Engineer: The starting design is an antibody Fv, with heavy chain (HC) and light chain (LC) each numbered sequentially: VH: QVQLQQSGTELKKPGASVKISCKATGYNSKFPFIEWIKQRPGHGLEWIGEILMFFDIENYNENFKGKATFTANTSSNTVYMQLSSLTSEDSAVYYCARQAGPGQFVYWGQGTLVTVSA VL: DIVMTQSQKFMSTSVGDRVSVTCKASQNVEEFIAWYQEKPGQSPKTLIYSFNKRHSGVPDRFTGSASGTDFTLTITNVQSEDLAEYFCQQNLDDKATFGGGTKLEIK

Its target is ribosomal protein L24 from Agaricomycotina, possibly just one domain: MSSPLSKELRSKHTTRSLPIRKDDEVLIVRGKYKGREGKVTQVYRKKWVIHVERVHVEKSNAATVPVGIHPSNVVITNLKLDSDRRAILERKGSKESAKTEKKESGDVEMVE

Backbone model:
């Protein structure tokens, strides 16, 4: 369940898309909520939707509920980074990152 | 204020192409959607498509696929629309506009008149 | 495609009058209707979005309303500066479509 990256992030991480995660920041680029942005609050893989901060509808009882947004309708504008996410980025940037990663690991340990 | 400045009037012959520019100025573009709209005299407004230049995303009205092509120069905050294989039906005023939310074309360029005649 | 129809291409009115510009959608577009004003020699400006919400700076004499797929822009206390062409537009789906326009003339 992946979403495209912004041009800046594609350049920085040498990949076009990533599996979307909670706390990524996104811009909605298609559909009736097009133009809204916010942090991903929930990812529902079985339903193939995400919830985005501040993207809600008001029910007749004045309660607000999150709107389900399909990941293909968003672009990731800022990544939540942790060790798992960095590993994914290294693998997906693999042609050059895999060479660099092996060279860095091998060179550093052998030199040390 | 956000402003959209378009290139000037174009006089073209049938079969030629034209490239119209739209430069966004004012606030650093917090409005990633640049819309293109065609207005022929007596025919109202027709949405051509949109470009999100910082995201390399282009959405075209299928009626304009093959006719219109969007490009951008992000360093100058400028988007372009090229119209190919011009005919008299392409004679129109072309606007760029920024959508601030669903159905809200809030900022409009001044328009570019394209005239196609022998 | 969702067709937006403005059946009146021209309307004539006087300063101080009330006028209604109508627009019909070919299918249900929910609340996703906007109205634009295009004055002679100027670019279009947003008047109304979400069928009845005025854009910032739009006088309250401009109001929008809906009944099913029929949408109305009402101008009360018409002013000479309201000489313009008025367009409805739907944005329910990704492909925006516009009405053909209604030119308002002031006598």
């Amino acid at each position: 369940m992946s979403s495209p990256l912004s041009k800046e992030l594609r350049s920085k991480h040498t990949t076009r898309s990533l599996p979307i995660r909670k706390d990524d920041e996104v811009l909605i680029v298609r559909g009736k909520y097009k133009g809204r942005e916010g942090k991903v609050t929930q990812v529902y893989r079985k339903k193939w939707v995400i919830h985005v901060e501040r993207v809600h509808v008001e029910k007749s009882n004045a309660a607000t509920v999150p709107v389900g947004i399909h990941p293909s309708n968003v672009v990731i504008t800022n990544l939540k980074l942790d060790s798992d996410r960095r590993a994914i980025l290294e693998r997906k940037g693999s042609k050059e990152s895999a060479k660099t990663e092996k060279k860095e690991s091998g060179d550093v340990e052998m030199v040390e | 204020q956000v402003q959209l400045q378009q290139s000037g009037t174009e006089l073209k012959k049938p079969g030629a192409s034209v490239k119209i520019s739209c430069k966004a100025t004012g606030y650093n573009s917090k409005f990633p959607f640049i819309e293109w709209i065609k207005q022929r005299p007596g025919h109202g407004l027709e949405w051509i498509g949109e470009i999100l230049m910082f995201f390399d995303i282009e959405n075209y009205n299928e009626n304009f696929k093959g006719k219109a092509t969007f490009t951008a120069n992000t360093s100058s905050n400028t988007v372009y629309m090229q119209l190919s294989s011009l005919t008299s039906e392409d004679s129109a005023v072309y606007y760029c506009a920024r959508q601030a939310g669903p159905g809200q074309f809030v900022y409009w360029g001044q328009g570019t008149l394209v005239t196609v005649s022998a | 495609d969702i067709v937006m129809t403005q059946s009146q291409k021209f309307m004539s009115t006087s300063v101080g009058d009330r006028v209604s510009v109508t627009c019909k959608a070919s299918q249900n577009v929910e609340e996703f209707i906007a109205w634009y004003q295009e004055k002679p020699g100027q670019s279009p400006k947003t008047l109304i979005y979400s069928f009845n919400k005025r854009h910032s700076g739009v006088p309250d004499r401009f109001t929008g309303s809906a009944s099913g797929t029929d949408f109305t822009l009402t101008i009360t206390n018409v002013q000479s500066e309201d000489l313009a062409e008025y367009f409805c537009q739907q944005n329910l789906d990704d492909k925006a479509t516009f009405g053909g326009g209604t030119k308002l003339e002031i006598k």

How does the antibody sit on it?

Analyst: The prediction cannot place it with any confidence. All structures and outcomes here are computed, and none is confirmed by experiment. Each step is compared with the reference, the best design so far.

Engineer: What happens with isoleucine in place of HC Phe33 and glutamate in place of HC Pro102?

Analyst: Without a reliable pose, neither original residue has contacts to describe. The modelled interface improves greatly, and this becomes the reference. Ile33 lies against target Lys34, while Glu102 rests on target Lys32 and forms a backbone-to-backbone hydrogen bond with it. An acid may suit this lysine-rich loop, and removing proline frees a backbone NH, but the mutations arrive together, so neither can take the credit.

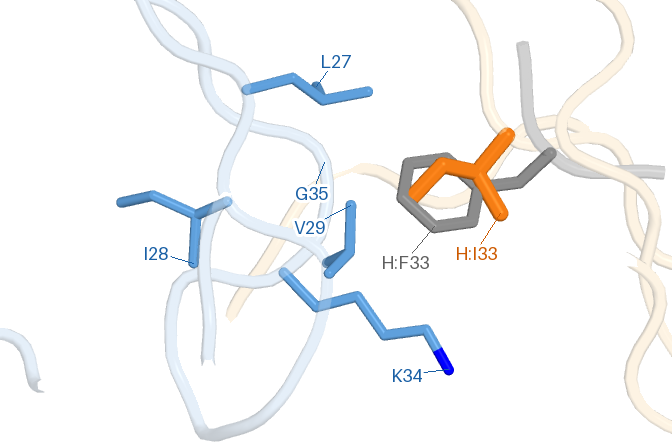
Isoleucine in place of HC Phe33 near target Leu27, Val29 and Lys34, with the old side chain gray, the new one orange and target residues blue. Dashes in these pictures mark polar contacts in a single prediction; the text goes by what most predictions agree on, which may be fewer bonds.

Engineer: And leucine in place of HC Gln99, in CDR-H3?

Analyst: Gln99 leans on target Lys34. The mutation is predicted to stabilize the complex and is carried forward. Leucine keeps that contact, perhaps making a better partner for the hydrocarbon stem of the lysine. Elsewhere, the HC Gly101 backbone gains a hydrogen bond to target Arg36 and LC Glu30 a salt bridge to target Lys32, while HC Phe31 leaves target Glu37 and HC Ile33 leaves Lys34.

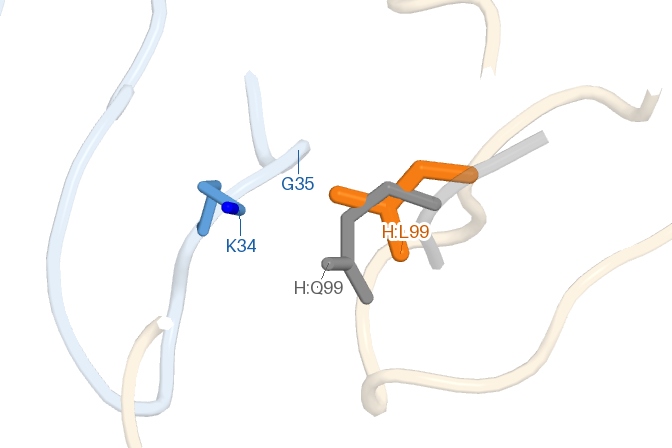
Leucine in place of HC Gln99, with target Lys34 and Gly35.

Engineer: What about tyrosine in place of HC Phe55?

Analyst: This CDR-H2 ring covers target Leu5, Ser6, Leu27, Val75 and Thr77. The modelled interface deteriorates, so phenylalanine stays. Tyrosine loses Leu5 while retaining the rest. The patch is largely nonpolar and probably accommodates the added hydroxyl poorly.

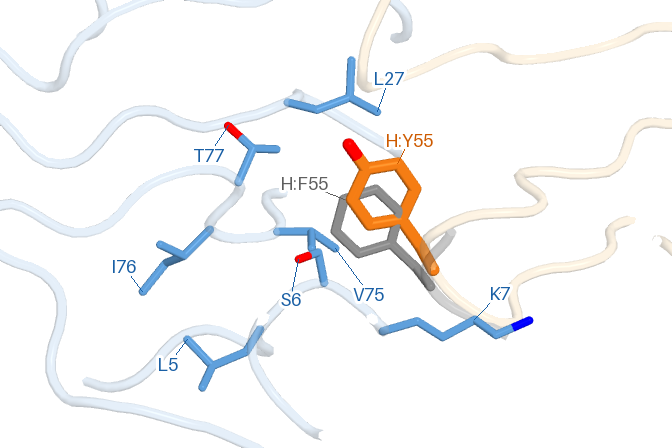
Tyrosine in place of HC Phe55, among target Leu5, Ser6, Leu27, Val75 and Thr77.

Engineer: Suppose we take leucine in place of HC Gly101 and aspartate in place of HC Glu102.

Analyst: In the reference, both engage target Arg36, Gly101 by its backbone hydrogen bond and Glu102 by a salt bridge. The modelled interface is about as good as before, and the reference stands. Leu101 finds no lasting partner, and the shorter Asp102 only grazes target Lys34, Gly35 and Arg36. Those links to Arg36 therefore appear dispensable.

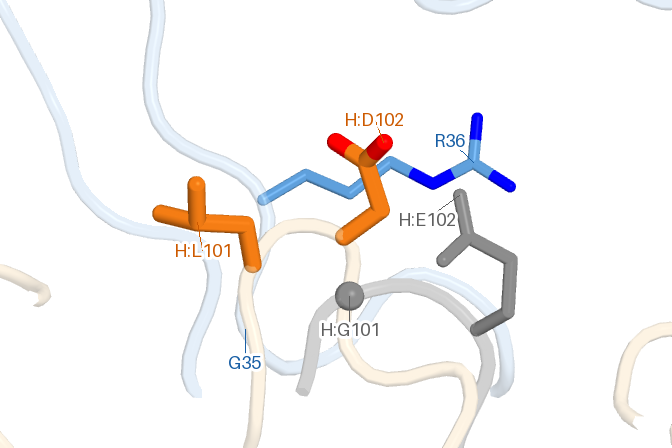
Leucine in place of HC Gly101 and aspartate in place of HC Glu102 near target Gly35 and Arg36, with the old binder laid onto the new pose.

Engineer: How does tyrosine in place of LC Leu92 fare?

Analyst: Leu92, in CDR-L3, sits against target Lys32. Predicted stability is essentially unchanged, and the mutation is not kept. Tyrosine meets the same lysine, suggesting either side chain can cushion it. LC Phe32 gains contact with target Tyr33, and LC Asp94 trades its salt bridge with target Lys34 for a backbone hydrogen bond.

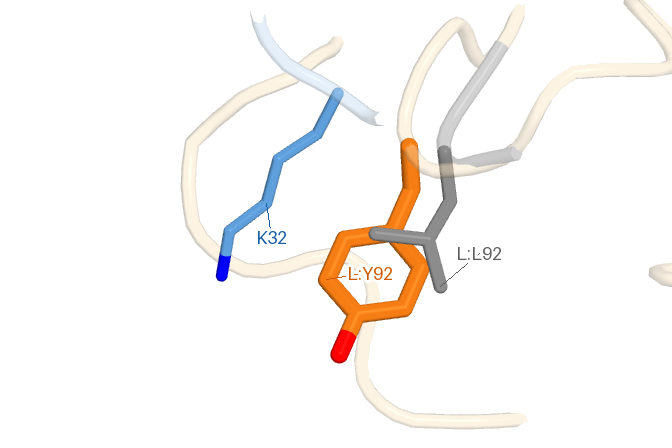
Tyrosine in place of LC Leu92, beside target Lys32.

Engineer: What does histidine in place of HC Leu52 do?

Analyst: Leu52 makes a hydrophobic contact with target Val29. The mutation is predicted to destabilize the complex severely, so it is dropped. Histidine still reaches Val29, but HC Ile33 loses target Leu27, HC Phe55 loses target Leu5, and the backbone hydrogen bond between HC Phe54 and target Lys7 disappears. A flat, polar ring seems to unsettle the surrounding fit.

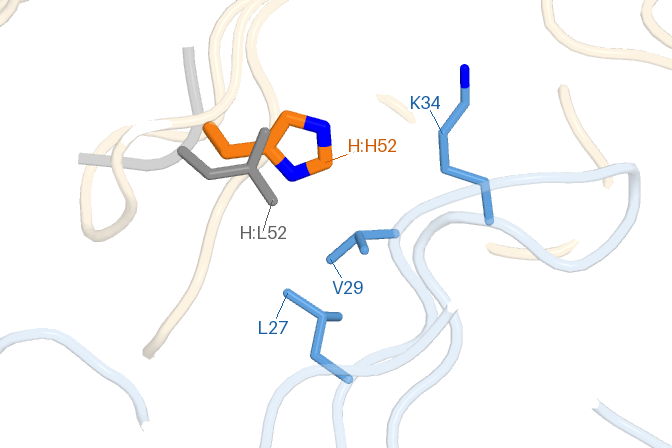
Histidine in place of HC Leu52, with target Leu27, Val29 and Lys34.

Engineer: And isoleucine in place of HC Leu52?

Analyst: The starting point is again leucine against target Val29. Here the modelled interface deteriorates too, though less, and leucine remains. Isoleucine holds on to Val29, and HC Phe55 even adds target Ile76, so the contacts do not explain the loss. Shape may matter as well as hydrophobicity, since isoleucine branches closer to the backbone.

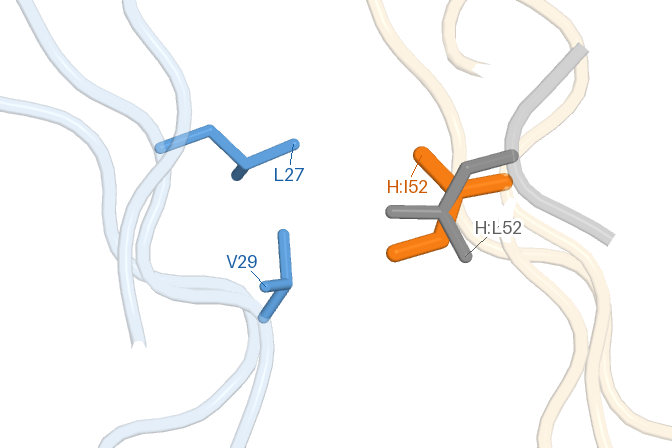
Isoleucine in place of HC Leu52, near target Leu27 and Val29.

Engineer: What comes of leucine in place of HC Met53 with glycine in place of HC Phe54?

Analyst: Met53 just brushes target Lys7, and Phe54 hydrogen-bonds to it, backbone to backbone. Together the mutations are predicted to destabilize the complex, and neither is retained. Gly54 preserves the bond, but Leu53 has no consistent contact and HC Leu52 comes off target Val29. A new salt bridge from HC Lys30 to target Glu8 does not make up the difference. Glycine might loosen the loop, although either mutation could be responsible.

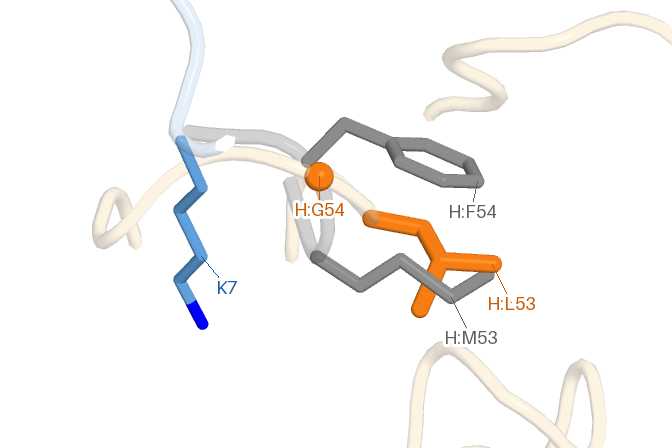
Leucine in place of HC Met53 and glycine in place of HC Phe54, by target Lys7.

Engineer: Now take methionine in place of HC Phe54, threonine in place of LC Asn91 and tyrosine in place of LC Leu92.

Analyst: Phe54 has that backbone bond to target Lys7, Asn91 has no regular target partner, and Leu92 touches target Lys32. The modelled interface improves, and all three enter the reference. Met54 maintains the bond, Thr91 skims Lys32, and Tyr92 lies along it. HC Glu50 gains contact with target Lys34, HC Phe55 with target Ile76 and LC Phe32 with target Tyr33, while LC Asp94 gives up its salt bridge. Tyr92 alone makes no clear difference, so the gain probably involves the other mutations or the combination.

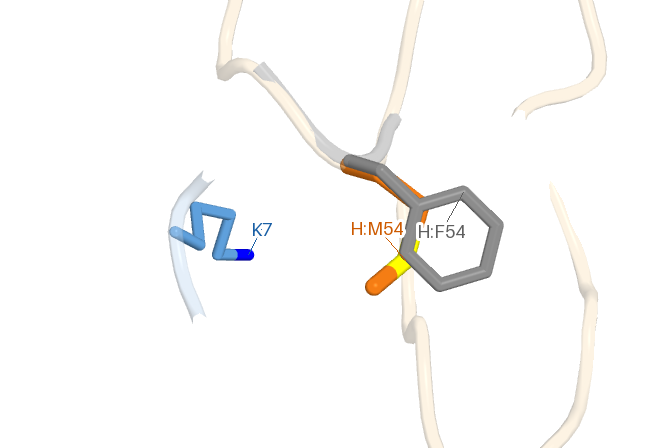
Methionine in place of HC Phe54, next to target Lys7.

Engineer: What about tryptophan in place of LC Thr91?

Analyst: Threonine makes only glancing contact with target Lys32. With tryptophan the modelled interface deteriorates sharply, so Thr91 stays. The new ring reaches target Lys34 and LC Asp94 regains its salt bridge, but LC Glu30 no longer lies against Lys32. HC Phe55 also exchanges target Leu5 and Ile76 for Leu27. The bulk probably shifts the target across both chains.

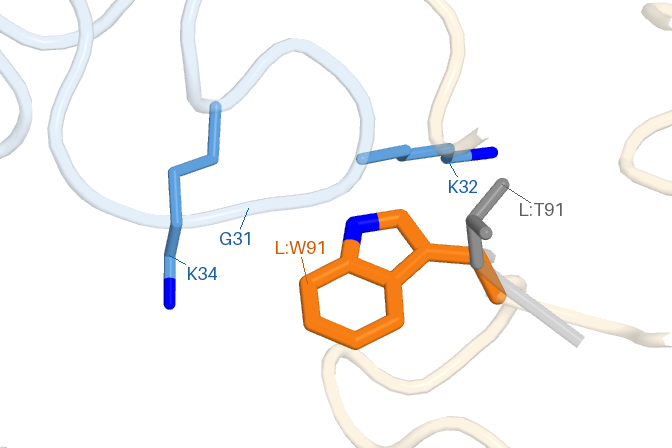
Tryptophan in place of LC Thr91, with target Gly31, Lys32 and Lys34.

Engineer: And tryptophan in place of HC Asp56?

Analyst: Asp56 nestles against target Lys7 and forms salt bridges with it and with Arg10, both in a helix. The prediction is that this mutation destabilizes the complex, and it is set aside. Tryptophan still touches Lys7 but cannot pair with either charge, which likely accounts for the loss.

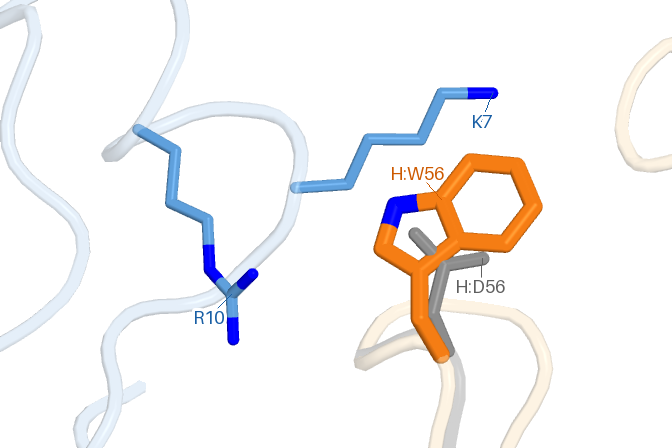
Tryptophan in place of HC Asp56, facing target Lys7 and Arg10.

Engineer: How about glutamine in place of HC Met54?

Analyst: Met54 meets target Lys7 through their backbones. The modelled interface holds roughly level, leaving the reference as it is. Glutamine retains that hydrogen bond, and HC Met53 and Thr74 add their own to Lys7 without evident benefit. A main-chain contact plausibly leaves some freedom in the side chain.

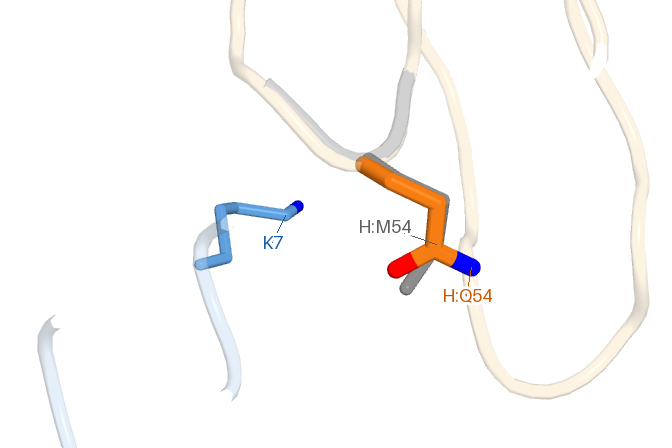
Glutamine in place of HC Met54, alongside target Lys7.

Engineer: What follows from asparagine in place of HC Phe55?

Analyst: The ring now spans target Leu5, Ser6, Val75, Ile76 and Thr77. A large destabilization of the complex is predicted, and Phe55 is kept. Asparagine reaches only Ser6 and Val75. Taken with tyrosine, this suggests the patch favors a side chain that is both large and wholly nonpolar.

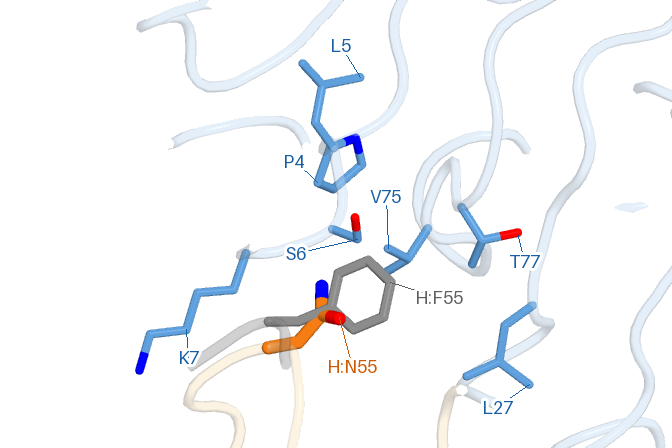
Asparagine in place of HC Phe55, near target Leu5, Ser6, Val75 and Thr77.

Engineer: Consider leucine in place of HC Ile33 and asparagine in place of HC Leu52.

Analyst: Ile33 rests on target Leu27 and Leu52 on target Val29, neighbors on one hydrophobic surface. The modelled interface deteriorates greatly, and the pair is discarded. Leu33 contacts target Lys34 instead, while Asn52 loses Val29 and hardly reaches Leu27. HC Phe55 also loses target Ile76. A polar residue at 52 would fit the histidine result as a cause, but the share due to Leu33 is unknown.

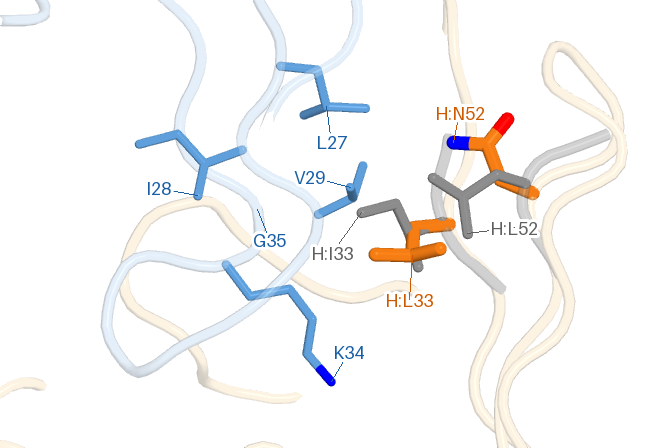
Leucine in place of HC Ile33 and asparagine in place of HC Leu52, with target Leu27, Val29 and Lys34.

Engineer: What happens with arginine in place of HC Glu50?

Analyst: Glu50 lies against target Lys34 and forms a salt bridge with it. Predicted stability hardly moves, and the reference keeps glutamate. Arginine still touches Lys34, bringing like charges close. New backbone hydrogen bonds may compensate, linking LC Thr91 to Lys34, LC Tyr92 to target Lys32 and HC Met53 to target Lys7, although LC Asp94 loses its bond to Lys34.

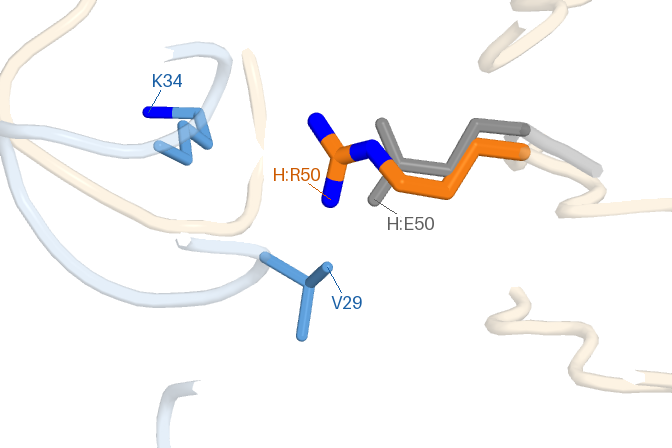
Arginine in place of HC Glu50, near target Val29 and Lys34.

Engineer: Which design comes out best overall?

Analyst: The one carrying HC Ile33, Met54, Leu99 and Glu102 with LC Thr91 and Tyr92. Its modelled interface is confident and greatly improved over the start. Its sequence is: VH: QVQLQQSGTELKKPGASVKISCKATGYNSKFPIIEWIKQRPGHGLEWIGEILMMFDIENYNENFKGKATFTANTSSNTVYMQLSSLTSEDSAVYYCARLAGEGQFVYWGQGTLVTVSA VL: DIVMTQSQKFMSTSVGDRVSVTCKASQNVEEFIAWYQEKPGQSPKTLIYSFNKRHSGVPDRFTGSASGTDFTLTITNVQSEDLAEYFCQQTYDDKATFGGGTKLEIK

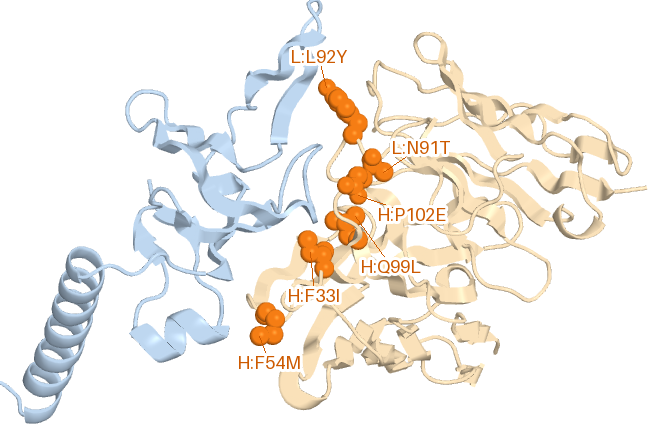
The whole final complex, with the target pale blue, the binder pale orange and side chains that differ from the start as orange spheres.

Engineer: So what does this target want from a binder?

Analyst: The predictions favor a hydrophobic core built from the heavy chain: phenylalanine at HC 55 over target Leu5, Val75, Ile76 and Thr77, leucine at HC 52 on target Val29, and isoleucine at HC 33 on target Leu27. Beside it, they favor an acid at HC 56 for target Lys7 and Arg10.

Along the target's basic loop, they prefer leucine to glutamine at HC 99 against Lys34, and a small residue at LC 91. LC Glu30, Phe32 and Tyr92 surround target Lys32, though leucine also serves at 92. HC 50, 54, 101 and 102 tolerate some change, so a modelled salt bridge is not always essential. The things to avoid are polar groups at HC 52 or 55, even a switch to isoleucine at 52, and tryptophan at HC 56 or LC 91.